Student: The target is Thoeris anti-defense 2-like domain-containing protein: MNFGHALAHLRDGHKVTRDGWNGRGMWLALQVPDQHSKMSRPYIYMSTVDGGLVPWVASQTDLLADDWRLA

The starting antibody Fv is: VH: QVQLQQSGPRLVRPSQTLSLTCAISGDSISNELSIWSWIRQSPSRGLEWLGRTVAINPPINDYAVSVKSRITVNPDTSRNQFTLQLNSVTPEDTALYYCARKSIDEDDPGKRKFYWGQGTLVTVSS VL: QSALTQPASVSGSPGQSITISCTGTSSDVRNLYFVSWYQQHPDKAPKVLLYEDSKRPSGVSSRFSGSKSGNTASLTISGLQAEDQADYHCSSLGGGGRYVFGGGTKLTVL

Modelled complex:
């Protein structure tokens, strides 16, 4: 799917990934703030190949990709 | 026009498995832009979302914390339907059960809002 | 308990405006996200009135309007009519990407 559909799934609480990330445990999710959250606004975060969770910095390549799928 | 038709038993004994089916017309169960949910309603709890599937291969399923140990949602692409299985039921599981569709497609009339089946009242008692 | 708090009942007279509130509780939702409102008449399935906080589907009267500020959303019904007598439910995206509903509000038209 394109990123527009991937973003719509993120906004509905799904995780998304790219086929080009090839099963390395990388995915995106939308953080919806709760009582334990330090940040009060939603943001997209990424699971990295080493299992860390970091804010996602979108690249032009990611935004224009067509290989997005649900994770 | 998407339609949801529910079927299944209306009486289930305690400790048994509650099984309901939702048949779909006007869309494919395997549409990756469609989200298929089960929601129940009781006087004591109101509306309660139970779980969802996106019926790609393999399916992507999410369940409510309150039922995650007992619930399974199974898509069936050959019959264009999805099922709810809720194990080890008690009288607290007595409710009106709905299947529902939500689309994430901006061009879909059902975008980002639930379109509900007719409902099935399931009573759990001995 | 519901993750979203609604008043149990609200009443109004024909022609009046009424507002139904929906407030996130501290345990599961800090701010409401993608709020929807559903109308439910007796013995019928819920029907969407508003989605994405304030958007109205085709065929829903402009008498129904929505707003959101922080952890509180509001449904306003203007020009109240007898057929508006129903139950009203709010929903939001909750923690962990799960859908949450309010406890529901019974609207009585006097």
């Amino acid at each position: 799917m394109n990123f527009g559909h991937a973003l719509a799934h993120l906004r509905d609480g799904h995780k998304v990934t790219r086929d080009g990330w090839n099963g390395r445990g990388m995915w995106l999710a939308l953080q919806v703030p709760d009582q334990h959250s330090k940040m009060s606004r939603p943001y997209i975060y990424m699971s990295t190949v080493d299992g860390g969770l970091v804010p996602w910095v979108a690249s032009q390549t990611d935004l224009l990709a067509d290989d997005w799928r649900l994770a | 026009q998407v339609q949801l038709q529910q079927s299944g038993p209306r009486l289930v004994r305690p400790s048994q498995t509650l099984s309901l089916t939702c048949a779909i017309s006007g869309d494919s169960i395997s549409n990756e832009l469609s989200i298929w949910s089960w929601i129940r309603q009781s006087p004591s709890r109101g509306l309660e979302w139970l779980g969802r599937t996106v019926a790609i291969n393999p399916p992507i399923n999410d369940y409510a914390v309150s039922v995650k140990s007992r619930i399974t949602v199974n898509p069936d692409t050959s019959r264009n339907q999805f099922t709810l299985q809720l194990n080890s039921v008690t009288p607290e599981d007595t409710a009106l059960y709905y299947c529902a569709r939500k689309s994430i497609d901006e061009d879909d009339p059902g975008k980002r809002k639930f379109y509900w089946g007719q409902g099935t009242l399931v009573t759990v008692s001995s | 308990q519901s993750a979203l708090t609604q008043p149990a009942s609200v009443s109004g007279s024909p022609g009046q405006s009424i507002t139904i509130s929906c407030t996130g509780t501290s345990s599961d939702v800090r701010n409401l996200y993608f709020v929807s409102w559903y109308q439910q008449h007796p013995d019928k399935a819920p029907k969407v009135l508003l989605y994405e906080d304030s958007k109205r589907p085709s065929g829903v009267s402009s008498r129904f309007s929505g707003s959101k500020s922080g952890n509180t959303a509001s449904l306003t019904i203007s020009g109240l009519q007898a057929e508006d007598q129903a139950d009203y439910h709010c929903s939001s995206l909750g923690g962990g990407g799960r859908y949450v509903f309010g406890g529901g509000t019974k609207l009585t038209v006097l």

How does it sit?

Tutor: The heavy chain covers the target's helix from H5 to D12, plus H14 and L70. The light chain meets R11 and the loop around V32 and P42. Numbering is sequential along each chain; antibody residues are labelled heavy or light, and unlabelled ones are the target's. All structures and binding outcomes here are computed, not measured.

Student: Heavy I35 rests against H9, D12 and H14; light D53 has no steady contact. Would heavy I35->T with light D53->E be an upgrade?

Tutor: No, a predicted wash, so the parent sequence stays. The smaller threonine only grazes D12 and H14, while the glutamate remains unengaged.

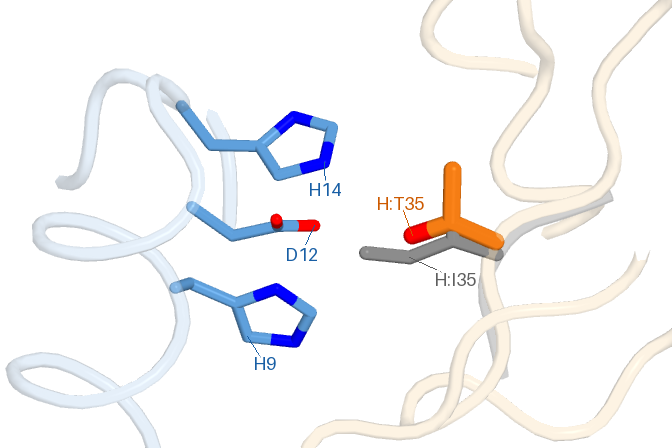
Heavy I35->T near H9, D12 and H14, with the old side chain gray, the new orange and target residues blue. Throughout, dashed lines are the polar contacts of just the one model drawn; the description keeps to bonds found in a majority of the models.

Student: Heavy V54 touches L70, and heavy I104 lies against H5, A8 and H9. Does heavy V54->I with heavy I104->Y disrupt association?

Tutor: Yes, severely, in the prediction. No reliable pose emerges, so contacts cannot explain it, though tyrosine may be too bulky beside the helix.

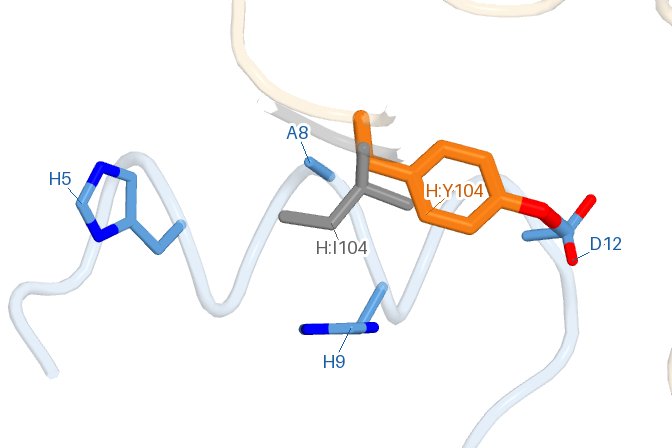
Heavy I104->Y with H5, A8, H9 and D12.

Student: Heavy E106 lacks steady contact, and light G94 grazes V32. With heavy E106->K and light G94->L, which direction would binding move?

Tutor: Sharply upward, by prediction, and this candidate becomes the parent sequence. Heavy K106 and heavy D105 form backbone hydrogen bonds to H5, and heavy P109 settles against G4 and H5. The leucine has no lasting contact. Reversing a charge may reshape the acidic heavy CDR3 loop, but neither change is isolated.

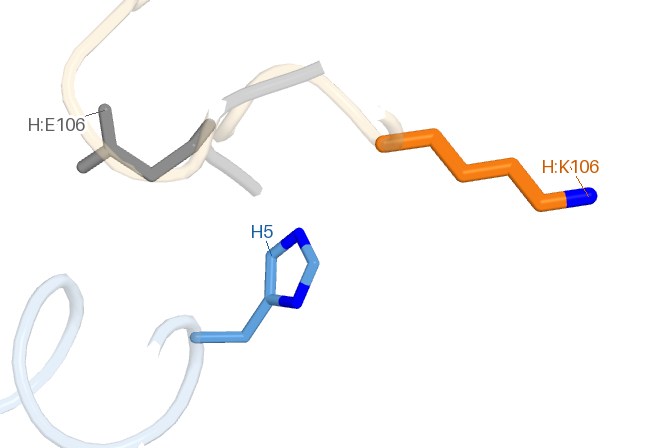
Heavy E106->K near H5, with the old binder laid onto the new pose.

Student: Heavy I35 now touches H9, H14 and L70; heavy I104 still meets H5, A8 and H9. Does heavy I35->T with heavy I104->L bind more tightly?

Tutor: No, it is predicted to bind far less tightly. Threonine only brushes D12 and H14, leucine trades H5 for D12, and both new bonds to H5 vanish. Leucine's different branching may displace the loop.

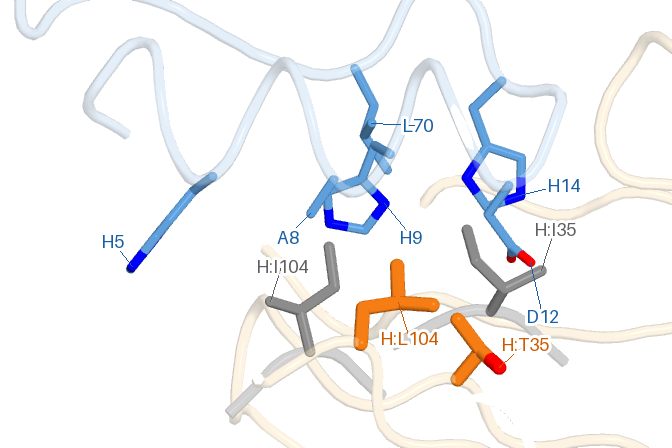
Heavy I104->L and heavy I35->T amid H5, A8, H9, D12, H14 and L70.

Student: Heavy K111 has no steady partner; light G97 bonds backbone to backbone with G13. Suppose we swap in heavy K111->E and light G97->S. An upgrade?

Tutor: No, a predicted downgrade. Serine loses that bond, and although the glutamate stays unengaged, nearby heavy P109 leaves G4 and H5. Either glycine's flexibility or the loop's charge could matter.

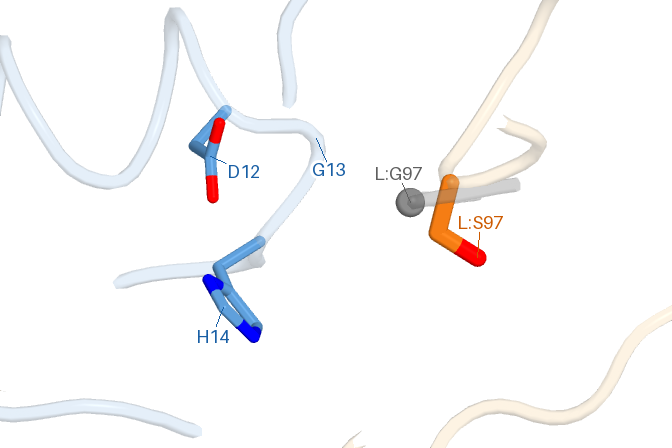
Light G97->S beside D12, G13 and H14.

Student: Heavy E32 touches M1 and makes a backbone bond to H9; heavy R52 hydrogen-bonds to H14. Do heavy E32->A and heavy R52->Y disrupt association?

Tutor: Yes, modelled association suffers greatly, leaving no trustworthy pose to inspect. Losing arginine's long, hydrogen-bonding side chain is one possible cause.

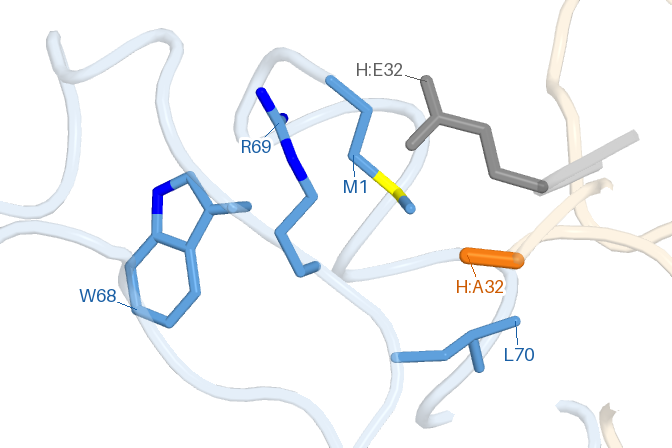
Heavy E32->A near M1, W68, R69 and L70, with the candidate laid onto the earlier pose.

Student: Light R30 touches P33, D34 and S40 and bonds to S37's backbone; heavy I104 lies on the helix. Where would light R30->W with heavy I104->L move binding?

Tutor: Far downward, the prediction says. Tryptophan keeps only D34, leucine keeps A8 and H9, and the backbone bonds to H5 disappear again. Both changes may contribute.

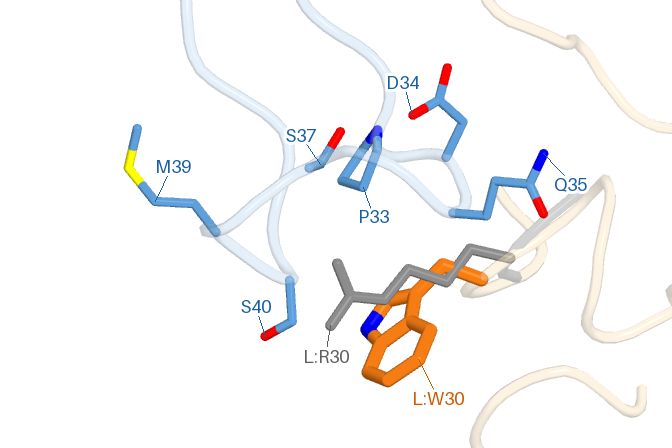
Light R30->W by the loop containing P33, D34, S37 and S40.

Student: Light R98 has no steady contact, while heavy I35 touches H9, H14 and L70. Does heavy I35->T with light R98->T bind more tightly?

Tutor: Yes, more tightly as modelled, and both changes join the parent sequence. Heavy T35 hydrogen-bonds to H14; light T98 stays unengaged. The earlier heavy T35 candidates lacked this bond, so the hydroxyl may help only in some settings, or removing the arginine may matter.

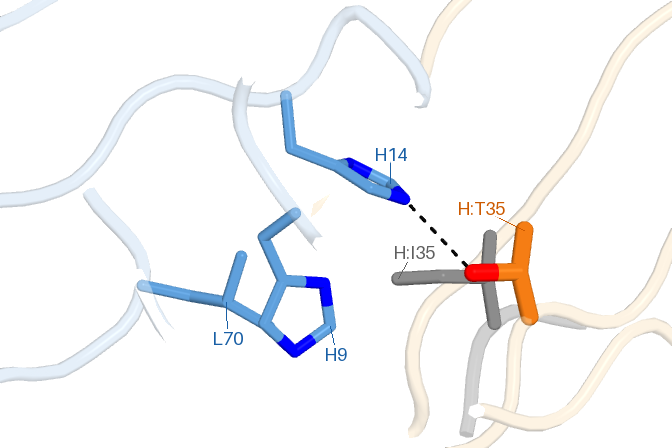
Heavy I35->T with H9, H14 and L70.

Student: Heavy P109 rests on G4 and H5; heavy R112 bonds to A8's backbone and salt-bridges D12. Would heavy P109->L with heavy R112->N be an upgrade?

Tutor: No, a large predicted downgrade. Neither replacement holds the target, and the backbone bonds to H5 go. Asparagine probably lacks the reach and charge that D12 suits, and proline may have braced the loop.

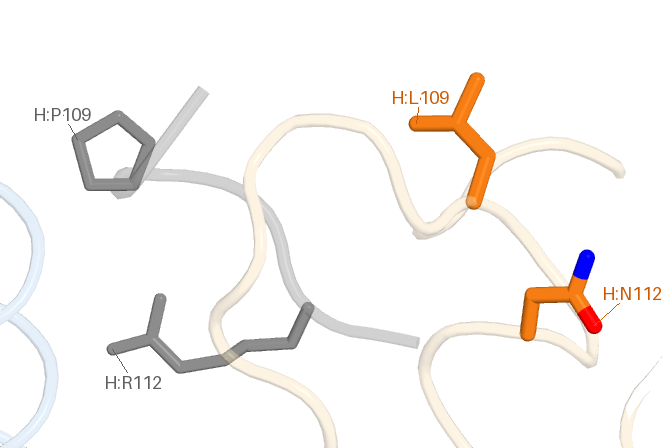
Heavy R112->N and heavy P109->L, with the old binder laid onto the new pose.

Student: Heavy V54 touches L70, and heavy D105 has its backbone bond to H5. Do heavy V54->L and heavy D105->Y disrupt association?

Tutor: Yes, predicted association drops steeply. Leucine reaches H9 and H14 as well as L70, and tyrosine leans on H5, but heavy T35 loses its bond to H14, as does heavy R52 to G13. Added bulk seems to displace polar contacts.

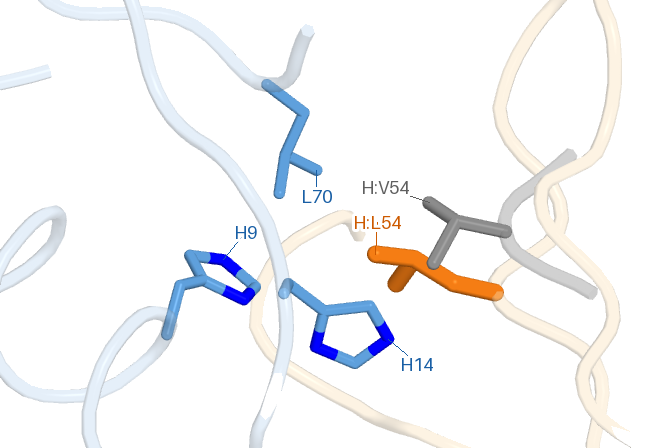
Heavy V54->L among H9, H14 and L70.

Student: Light Y33 lies against V32, P33 and P42 and bonds to S40's backbone; light G96 skims G13. Which way would binding go with light Y33->L and light G96->D?

Tutor: A steep fall is expected. The pose changes, putting leucine against L70 and A71, with the aspartate unengaged. The aromatic ring may have helped orient the antibody.

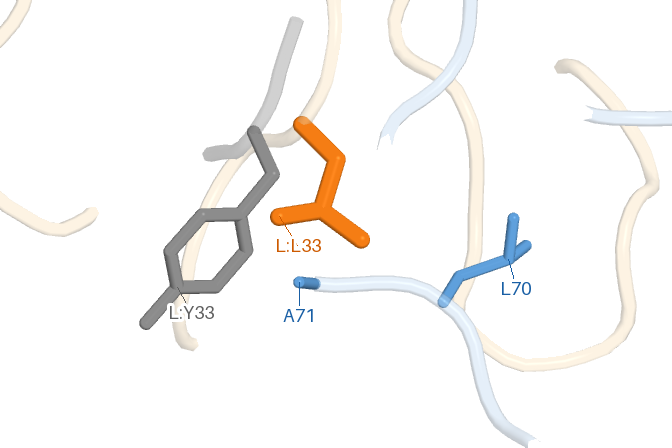
Light Y33->L near L70 and A71, with the old binder laid onto the new pose.

Student: Heavy I104 now touches A8 and H9, and light Y33 holds that same target loop. Does heavy I104->N with light Y33->F bind more tightly?

Tutor: No, much less tightly in the prediction. Phenylalanine keeps the packing but has no hydroxyl for S40. Asparagine hydrogen-bonds to H9 and D12, yet heavy D105 loses its H5 bond and heavy P109 leaves G4. The new bonds apparently do not compensate.

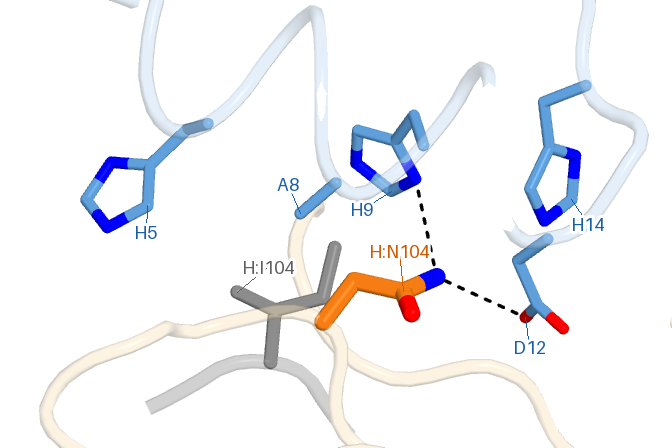
Heavy I104->N with H5, A8, H9, D12 and H14.

Student: Heavy K106 has a backbone bond to H5, near heavy I104 on A8 and H9. Would heavy I104->L with heavy K106->D be an upgrade?

Tutor: No, a major computed downgrade. Leucine adds D12, but aspartate lets go of H5 and heavy T35 loses its H14 bond. Altered branching or negative charge may unsettle the loop.

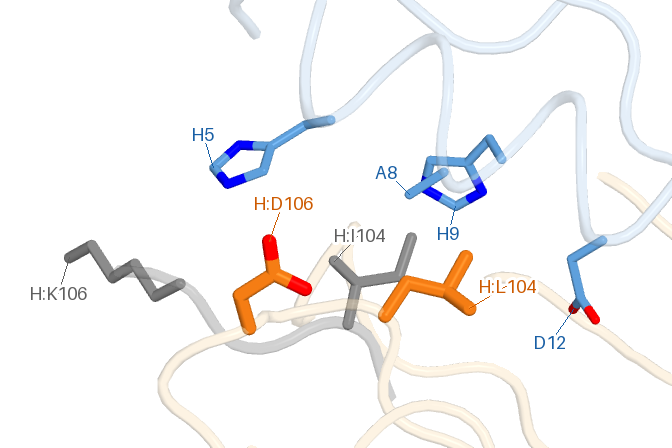
Heavy I104->L and heavy K106->D near H5, A8, H9 and D12.

Student: Starting from those same contacts, does heavy I104->L with heavy K106->E disrupt association?

Tutor: Yes, strong disruption is predicted. Leucine again adds D12, and glutamate also misses H5. A longer acid brings no rescue, though the shared leucine prevents blaming charge alone.

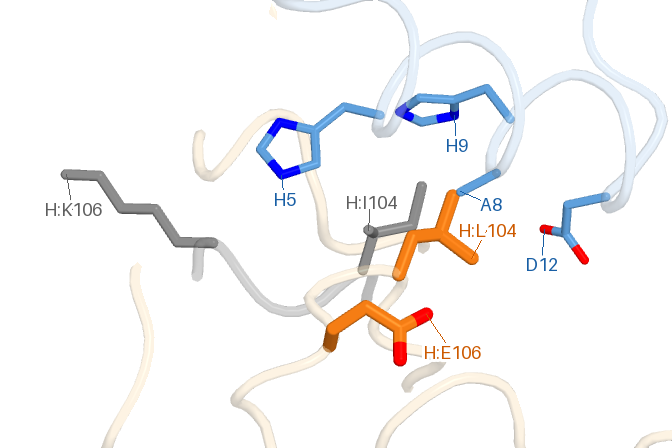
Heavy I104->L and heavy K106->E near H5, A8, H9 and D12.

Student: Light R30 now touches D34 and Q35, while heavy K106 bonds to H5. Where would heavy K106->E with light R30->K take binding?

Tutor: Far downward, as modelled. Light K30 keeps D34 and bonds to S37's backbone, but heavy E106 is unengaged, and heavy D105 and heavy P109 lose their hold on H5. With heavy I104 intact, this strengthens the suspicion that an acid there misplaces the loop.

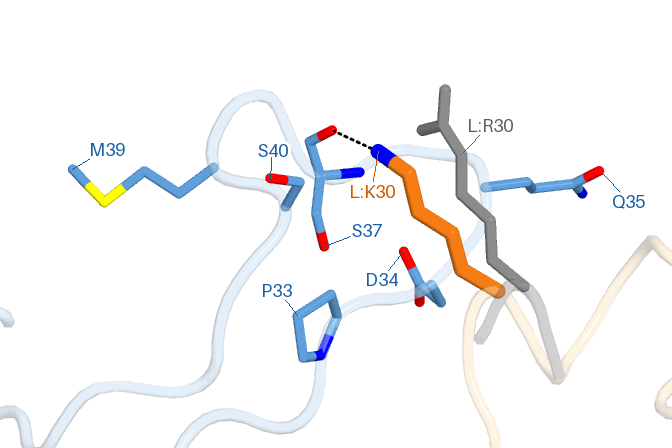
Light R30->K by the loop containing P33, D34, Q35 and S37.

Student: Heavy D105 bonds to H5, and light D28 brushes D34. Does heavy D105->L with light D28->R bind more tightly?

Tutor: No, predicted binding is far weaker. Leucine merely skims H5, and arginine skims D34 and Q35. Heavy K106 and heavy P109 lose their helix contacts, suggesting that heavy D105 supports the loop's shape.

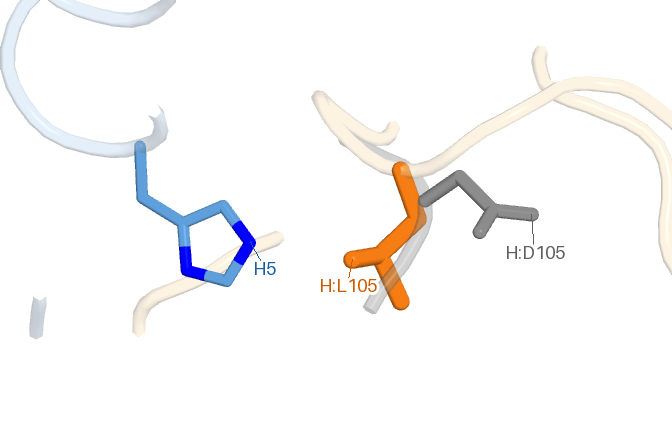
Heavy D105->L beside H5.

Student: Which design comes out best?

Tutor: The one carrying heavy I35->T, heavy E106->K, light G94->L and light R98->T, predicted to bind far better than the start, with a confidently modelled interface: VH: QVQLQQSGPRLVRPSQTLSLTCAISGDSISNELSTWSWIRQSPSRGLEWLGRTVAINPPINDYAVSVKSRITVNPDTSRNQFTLQLNSVTPEDTALYYCARKSIDKDDPGKRKFYWGQGTLVTVSS VL: QSALTQPASVSGSPGQSITISCTGTSSDVRNLYFVSWYQQHPDKAPKVLLYEDSKRPSGVSSRFSGSKSGNTASLTISGLQAEDQADYHCSSLLGGGTYVFGGGTKLTVL

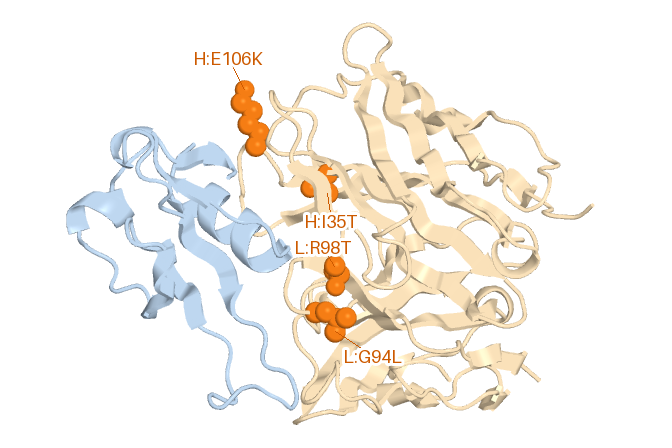
The whole final complex, with the target pale blue, the binder pale orange and side chains differing from the start as orange spheres.

Student: What does this target want from a binder?

Tutor: The predictions favor a heavy CDR3 fitted closely to the helix: nonpolar heavy I104 on A8 and H9, rigid heavy P109 on G4 and H5, and heavy D105 and heavy K106 making backbone bonds to H5. Complementary charges sit alongside, with heavy K102 and heavy R112 at D12, and light E52 at R11. Heavy T35 and heavy R52 offer hydrogen bonds to H14, compact heavy V54 meets L70, and light Y33 gives the target's loop both a ring and a hydroxyl.

They disfavor acids at heavy 106, bulky hydrophobic residues at heavy 105, even leucine at heavy 104, and replacing heavy R52, heavy R112, light R30 or light Y33. Because changes come in pairs, each preference is an inference, but extra contacts repeatedly fail to make up for a loosened hold on G4 and H5.